A nanobody against a Microbacterium NIPSNAP family protein

A surface that mixes charge with exposed hydrocarbon poses a double problem: a binder has to cover the nonpolar groups without stripping water from charges it cannot pair. This site, on a NIPSNAP family protein from Microbacterium, was such a surface, with arginines and glutamates set among aromatic and aliphatic side chains on helices and strands.

The target sequence was: MITVHLRYEIDPEQLDAFTEYGREWIRLVTKLGGTHHGYFLPSEGDSDEAFALFTFPSLAEYEAYRSASMVDPECLAAFELARRTRCIRRYERRFLTPLFS

The starting nanobody (VHH) was: QVQLVESGGGLVQAGDSLRLSCAASGRTSWLDVMAWFRQAPGKEREFVAAIILLFGKTYYADSVRGRFTISKDNAKNTVNLRMNSLKSEDTAIYYCAADSRDYYILFAYFDDIDYWGQGTQVTVSS

Predicted complex (target, then binder):
């Protein structure tokens, strides 16, 4: 089991676009074999930071997901939304061992 | 902040090979993709090659496919461009670039890439 932690720096002026991006990826990660644990959007305080967490059975299955996402039309549409709106300034990907119990 | 330093440029003859290197330093945990771009005199900067750092998946412009190879060292902070069968039209300043947004490669979009090197000149004489 491997959990992917994403930390985003977003454009606060594009929070609506980023929210739609997040909704799509909750669905798309699940479509492509992962378990999504949600997006966590700015609520109080600084407004440019967001997080996402999702889990795959292995790094190899995460790699297969990434490769599939680069050709899947729905994934491409989500990536184009992020590119067109520039809602994501940068993001950091980390791989973690989950401790669910 | 990330700093990118290119090396390996120079003057070569058509048909020769050359190897460029790009070393990243600083806060490299934000980097998911590294890439090479080039700009010839009087032309727009153009994409050459990219690598997704975690998995080593590579992408090439059609003009260099089969002649150029992008690779990373085991030290994940360095990326190389091996250029074989060089032609006069490969003459350009070569720039290293890096970003977290690896999906930019899918759309050939490069206008707001986070980090750029200073560039290294490659000149191919006939």
């Amino acid at each position: 089991m491997i959990t992917v932690h994403l930390r985003y720096e977003i454009d606060p002026e594009q929070l609506d676009a980023f929210t739609e991006y997040g909704r799509e990826w909750i669905r798309l990660v699940t479509k492509l074999g992962g378990t999504h644990h949600g997006y966590f959007l700015p609520s109080e305080g600084d407004s440019d930071e967001a997080f996402a967490l999702f889990t795959f059975p292995s790094l190899a299955e995460y790699e297969a997901y990434r490769s599939a996402s680069m050709v899947d039309p729905e994934c491409l549409a989500a990536f184009e939304l992020a590119r067109r709106t520039r809602c994501i300034r940068r993001y950091e990907r980390r791989f973690l061992t989950p401790l669910f119990s | 902040q990330v700093q990118l330093v290119e090396s390996g440029g120079g003057l070569v003859q058509a048909g020769d090979s050359l190897r460029l290197s790009c070393a990243a330093s600083g806060r490299t945990s934000w980097l998911d993709v590294m890439a090479w771009f080039r700009q010839a005199p009087g032309k727009e900067r153009e994409f050459v090659a990219a690598i997704i750092l975690l998995f080593g998946k590579t992408y090439y412009a059609d003009s260099v496919r089969g002649r150029f190879t992008i690779s990373k060292d085991n030290a994940k902070n360095t990326v190389n461009l091996r250029m074989n069968s060089l032609k006069s039209e490969d003459t350009a300043i070569y720039y290293c670039a890096a970003d977290s947004r690896d999906y930019y490669i899918l759309f050939a979009y490069f206008d707001d890439i986070d980090y750029w090197g200073q560039g290294t000149q490659v000149t191919v004489s006939s």

Nothing was assayed; all structures and effects on binding were predicted by a model. Residues are numbered sequentially along each chain, not by an antibody scheme.

At the outset, the binder's CDR1 lay against the target's strands, CDR2 met target Tyr62, Arg66 and Phe95, and CDR3 reached from the strand bearing target Tyr91 to the helix bearing Phe79 and Arg83. Each candidate was made from the best sequence so far, called the working design, and judged against it.

The S100D+R101L variant was predicted to bind far worse and was dropped. In CDR3, Ser100 had hydrogen-bonded to the backbone of target Tyr91, and binder Arg101 to that of target Ile88 and Arg89. The variant could not be placed reliably, so a lost hold on this backbone was only a possible explanation.

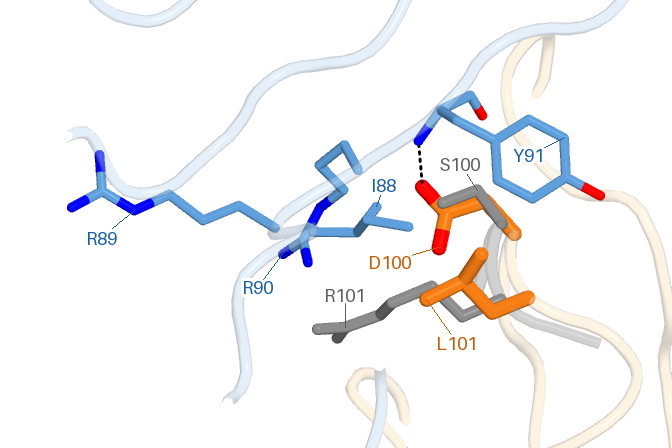
S100D+R101L beside target Ile88, Arg89, Arg90 and Tyr91, with old side chains gray, new ones orange and target residues blue. Here and below, any dashes link polar atoms that lie close in one sampled model; the discussion ignores those that don't recur across predictions.

Introduced into this binder, Y103V+L106W was a large predicted setback. Binder Tyr103 had rested on target Phe79, Ala82 and Arg83, and binder Leu106 on target Met70 and Phe79. Shrinking one side chain while enlarging the other may have spoiled the fit to the helices, but no trustworthy pose emerged.

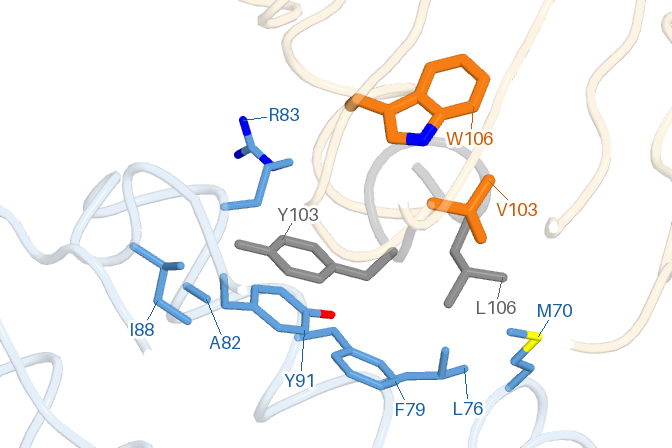
Y103V+L106W laid onto the earlier design's pose, near target Met70, Phe79 and Arg83.

For R101N+F107Y, the prediction was better binding, and both substitutions entered the working design. Binder Asn101 gave up the arginine's backbone hydrogen bonds and settled against target Tyr91. The ring at binder 107 left target Phe79, Glu80 and Arg83 for Leu76 and, now carrying a hydroxyl, hydrogen-bonded to the Met70 backbone. Elsewhere, binder Asp32, Phe55 and Lys57 gained contacts with target Arg66, Leu59 and Ser67, respectively, while some CDR3 contacts lapsed. Neither substitution could be credited alone.

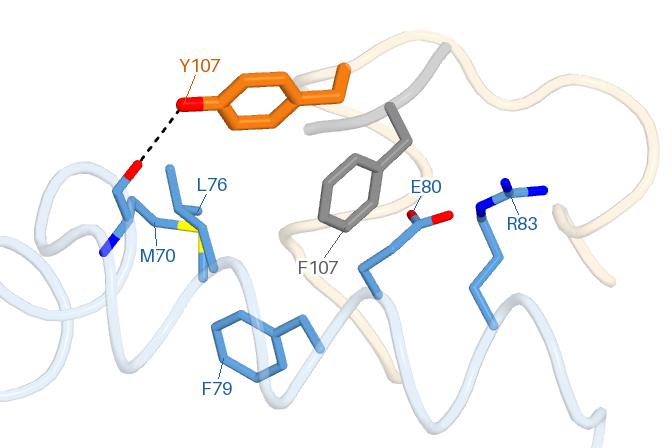
F107Y among target Met70, Leu76, Phe79, Glu80 and Arg83.

Y104G+Y107N was expected to weaken binding greatly. Binder Tyr104 had lain against target Arg83, and binder Tyr107 against target Met70 and Leu76; neither replacement kept a lasting contact. Besides removing a ring, glycine may have loosened the loop.

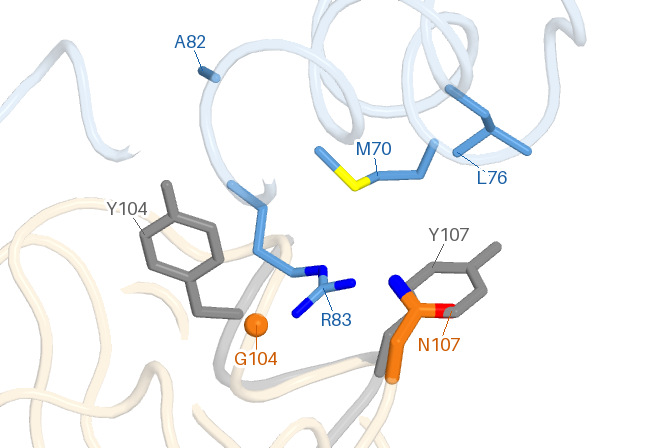
Y104G+Y107N near target Met70, Leu76, Ala82 and Arg83.

The R27L+D114T variant showed neither gain nor loss in predicted binding and was set aside. Binder position 27, in CDR1, held no stable contact before or after, and binder Asp114 had only grazed target Arg89 and Arg90, so there was apparently little to lose.

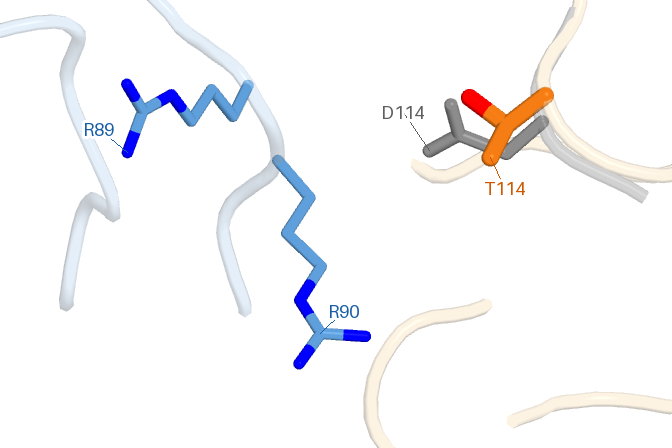
D114T beside target Arg89 and Arg90.

Introduced into the working design, N101F+A108G improved modelled binding and was carried forward. Where binder Asn101 had met only target Tyr91, the phenylalanine also reached Phe79, Ala82 and Ile88, a nonpolar cluster between helix and strand. Burying a ring there plausibly helped, although binder Gly108, out of contact like the alanine before it, may have altered the loop. Binder Asp114 also gained a salt bridge to target Arg90.

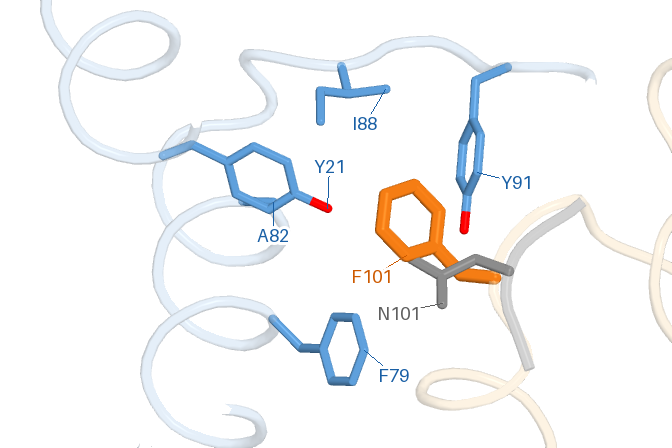
N101F among target Tyr21, Phe79, Ala82, Ile88 and Tyr91.

On D102A, the computed verdict was better, and the alanine was kept. Binder Asp102 had formed a salt bridge with target Arg66 and leaned on Met70, whereas alanine scarcely reached either. Binder Asp32 already paired with that arginine, so a second carboxylate beside a methionine may have cost more in dehydration than it returned. Asp32 also gained packing against target Arg93.

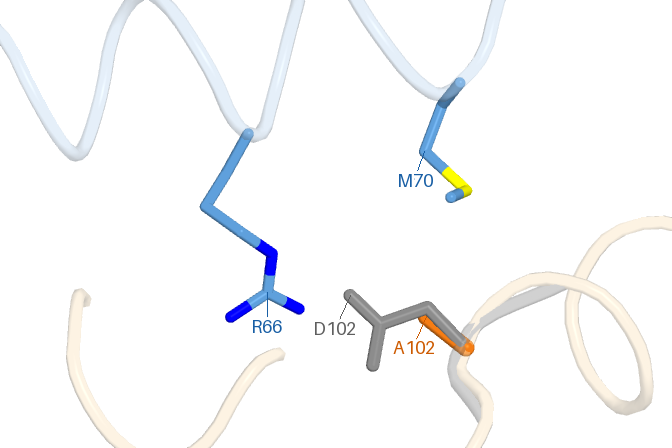
D102A beside target Arg66 and Met70.

A102P+Y107G was expected to leave binding as it was and was not adopted. Proline, like alanine, merely brushed target Arg66 and Met70, while glycine surrendered the tyrosine's contacts with target Met70 and Leu76. The contacts did not explain this tolerance; either the tyrosine was dispensable or proline compensated.

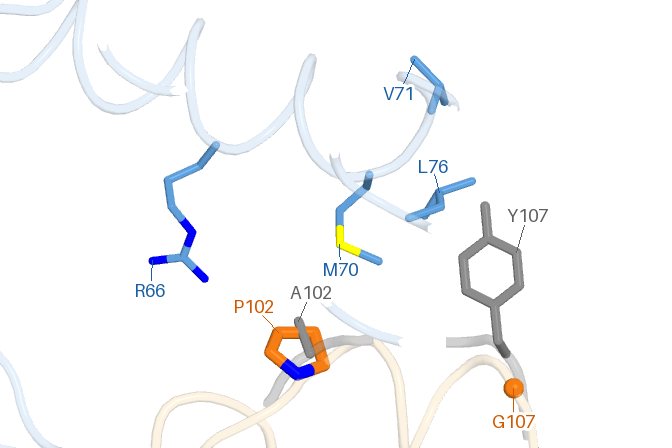
A102P+Y107G near target Arg66, Met70, Val71 and Leu76.

The F101L+Y107F variant was rejected, with far worse predicted binding. Binder Leu101 retained target Tyr91 but lost Phe79, Ala82 and Ile88, suggesting that leucine could not span the cluster. Binder Phe107 stayed on target Leu76 but lacked the hydroxyl for the backbone hydrogen bond.

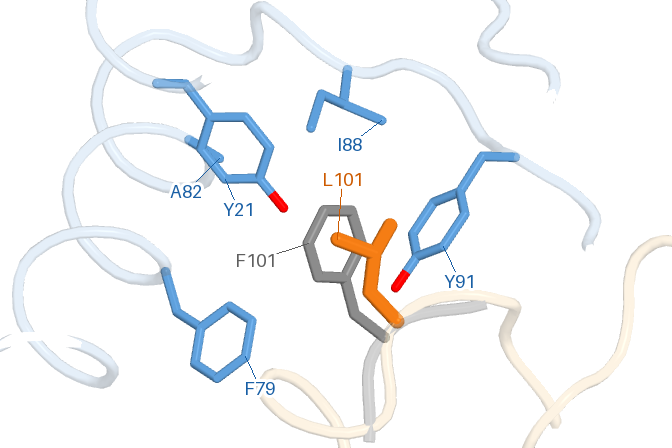
F101L among target Phe79, Ala82, Ile88 and Tyr91.

In the working design, D32E+Y109Q was a severe setback for computed binding. Binder Glu32 preserved the salt bridges to target Arg66 and Arg93, while binder Gln109 hardly reached target Arg83, on which the tyrosine had rested. Binder Ser29 and Leu54 lost packing against target Glu92 and Tyr62, respectively. The longer acid may have displaced its neighbours, or the missing ring may have mattered more.

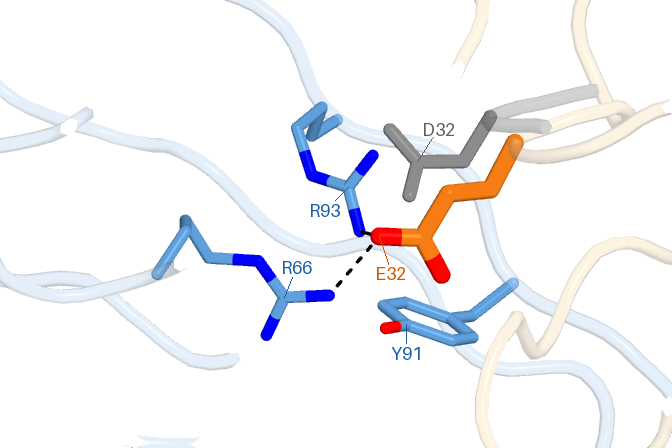
D32E beside target Arg66, Tyr91 and Arg93.

For F101T+Y107F, the prediction was worse binding. Binder Thr101 made only glancing contact with target Tyr91, and binder Phe107 again lacked the bond to target Met70. Threonine fared less badly than leucine had in the same background, a difference the contacts did not explain.

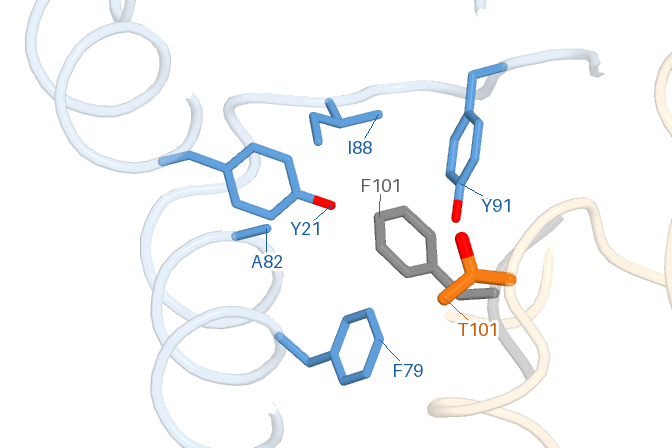
F101T among target Phe79, Ala82, Ile88 and Tyr91.

Y107L+D112S was expected to weaken binding. Binder Asp112 had formed salt bridges with target Arg83 and Arg86; serine still touched Arg83 but offered no charge. Binder Leu107 found no steady partner. Since glycine at 107 had been tolerated, albeit alongside a proline, the lost ion pairs were a reasonable suspect.

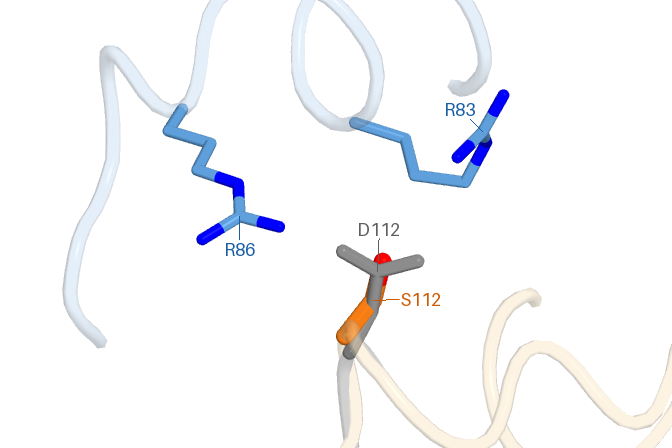
D112S beside target Arg83 and Arg86.

The R27Q+Y103F variant was predicted to bind about equally well and was not retained. By this stage binder Arg27 paired with target Glu92 but also lay near target Arg7, so glutamine removed an attraction and a repulsion together. Binder Phe103 lost the tyrosine's hydrogen bond to target Glu80, yet still covered Leu76, Phe79 and Glu80 and added Met70. The ring seemed to matter more than its hydroxyl.

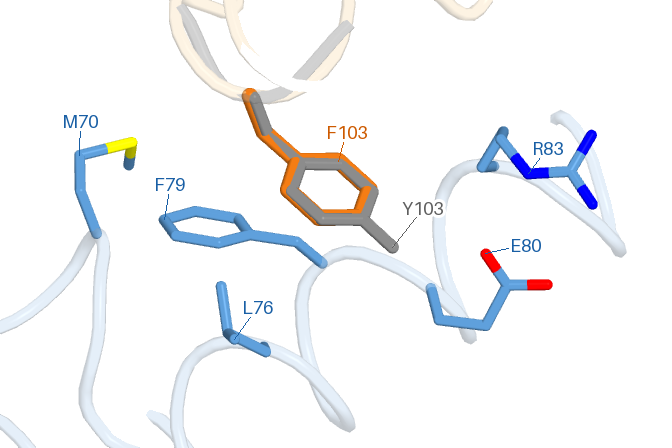
Y103F among target Met70, Leu76, Phe79 and Glu80.

Introduced together, S100A+Y115L set predicted binding back. Binder Ala100 stayed against target Tyr91 but lost the hydrogen bond to its backbone and the contact with Arg90. Binder Leu115 could not replace the tyrosine's hydrogen bond to that arginine. CDR1 packing also thinned, consistent with a looser grip along the strand.

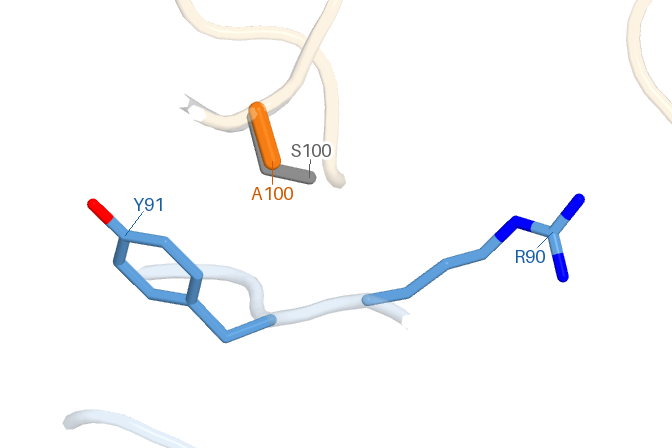
S100A beside target Arg90 and Tyr91.

On Y103W+Y107W, the computed verdict was far worse. Both indoles still lay against the helical face, but the hydrogen bonds from binder 103 to target Glu80 and from binder 107 to target Met70 disappeared. Each bond had been lost before without evident penalty, so excess bulk seemed the likelier cause.

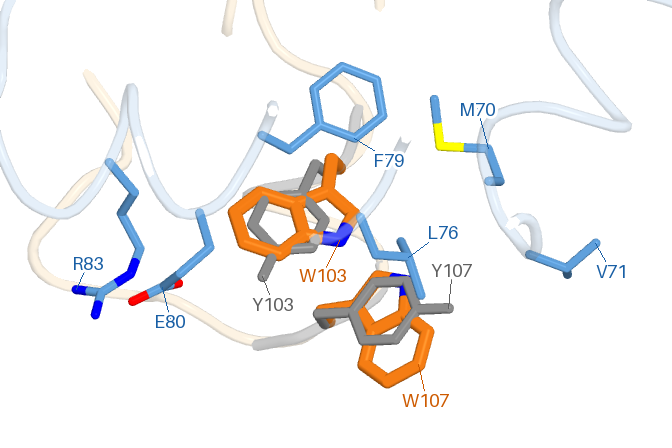
Y103W+Y107W near target Met70, Leu76, Phe79, Glu80 and Arg83.

L106N was expected to weaken binding sharply. Binder Leu106 had packed against target Met70, which asparagine only skimmed. An amide of similar size is a poor partner for a thioether side chain, and this single substitution pointed to a need for nonpolar character here.

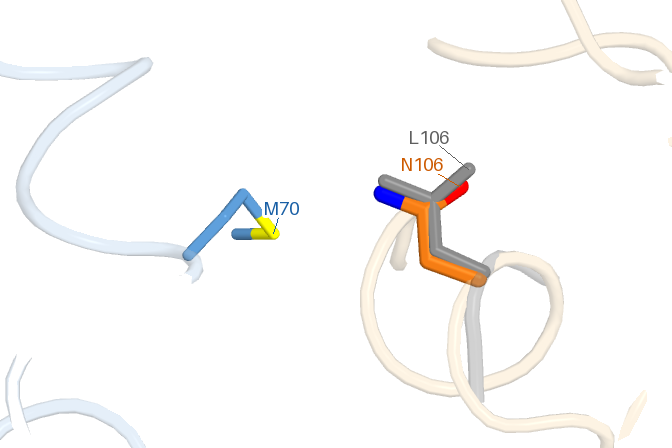
L106N beside target Met70.

The L54I+L106I variant brought no predicted gain or loss, and the leucines stayed. Binder Ile106 maintained the contact with target Met70, as might be expected of another aliphatic residue. In CDR2, Ile54 kept target Phe95 and released Tyr62 at no apparent net cost.

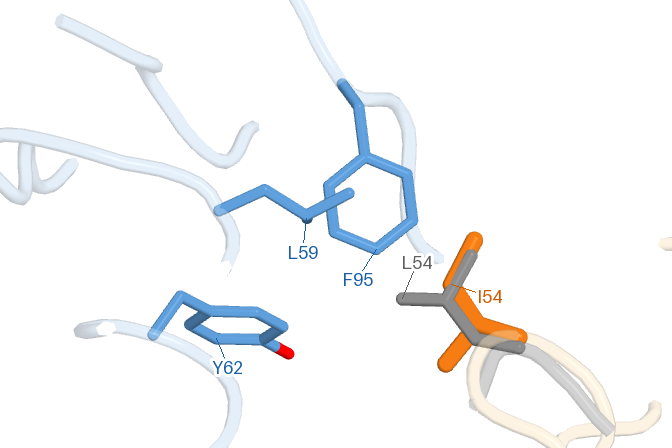
L54I near target Leu59, Tyr62 and Phe95.

Introduced alone, Y104E was a setback for modelled binding. Binder Glu104 lay against target Arg83, as the tyrosine had, but formed no salt bridge despite its opposite charge. Binder Phe101 lost target Phe79 and Ala82, suggesting that the tyrosine had helped to seat the loop.

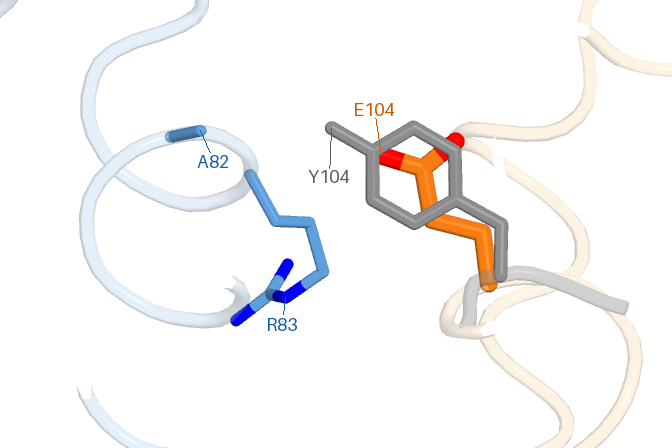
Y104E beside target Ala82 and Arg83.

For I52N, the prediction was no appreciable difference, and the substitution was not taken up. Either side chain at this CDR2 position sat at the fringe of target Arg66. Binder Leu54 and Phe55 lost packing on target Tyr62 and Arg66, respectively, which suggested some latitude in this loop.

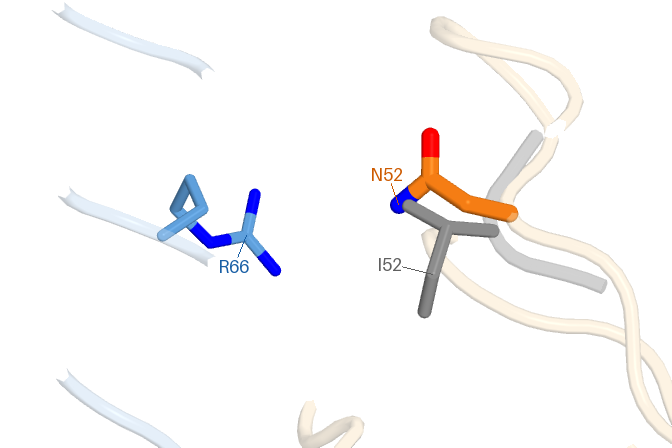
I52N beside target Arg66.

The best design overall carried R101F+D102A+F107Y+A108G relative to the start, all in CDR3. It was predicted to bind far better than the starting nanobody, and its interface was modelled with confidence.

Its sequence was: QVQLVESGGGLVQAGDSLRLSCAASGRTSWLDVMAWFRQAPGKEREFVAAIILLFGKTYYADSVRGRFTISKDNAKNTVNLRMNSLKSEDTAIYYCAADSFAYYILYGYFDDIDYWGQGTQVTVSS

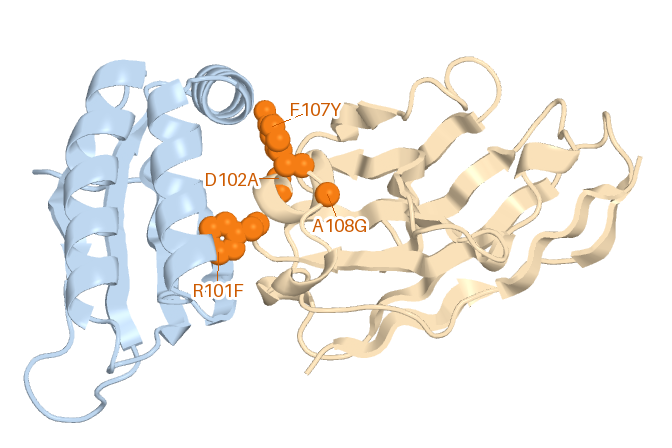
The whole final complex, with the target pale blue, the binder pale orange and side chains that differ from the start as orange spheres.

The predictions favored a binder whose CDR3 covered the target's nonpolar patches: phenylalanine at 101 against target Phe79, Ala82, Ile88 and Tyr91, tyrosine or phenylalanine at 103 over target Leu76 and Phe79, and leucine or isoleucine at 106 on target Met70. Tyrosine suited binder 104 beside target Arg83, and a small neutral residue suited 102. Binder Tyr107 accompanied a gain but was not shown to be essential.

Around this core, the favored designs set binder Asp32 against target Arg66 and Arg93, binder Asp112 against target Arg83 and Arg86, and binder Ser100 and Tyr115 along the strand at target Arg90 and Tyr91, though the evidence for these came from paired substitutions. Binder positions 27, 52 and 54 appeared more forgiving. The predictions disfavored an amide at 106, paired tryptophans at 103 and 107, and candidates that shrank Phe101 or removed the ring at 103, 104 or 109. They also disfavored acids at 102 and 104: a nearby target arginine was not reason enough for a carboxylate.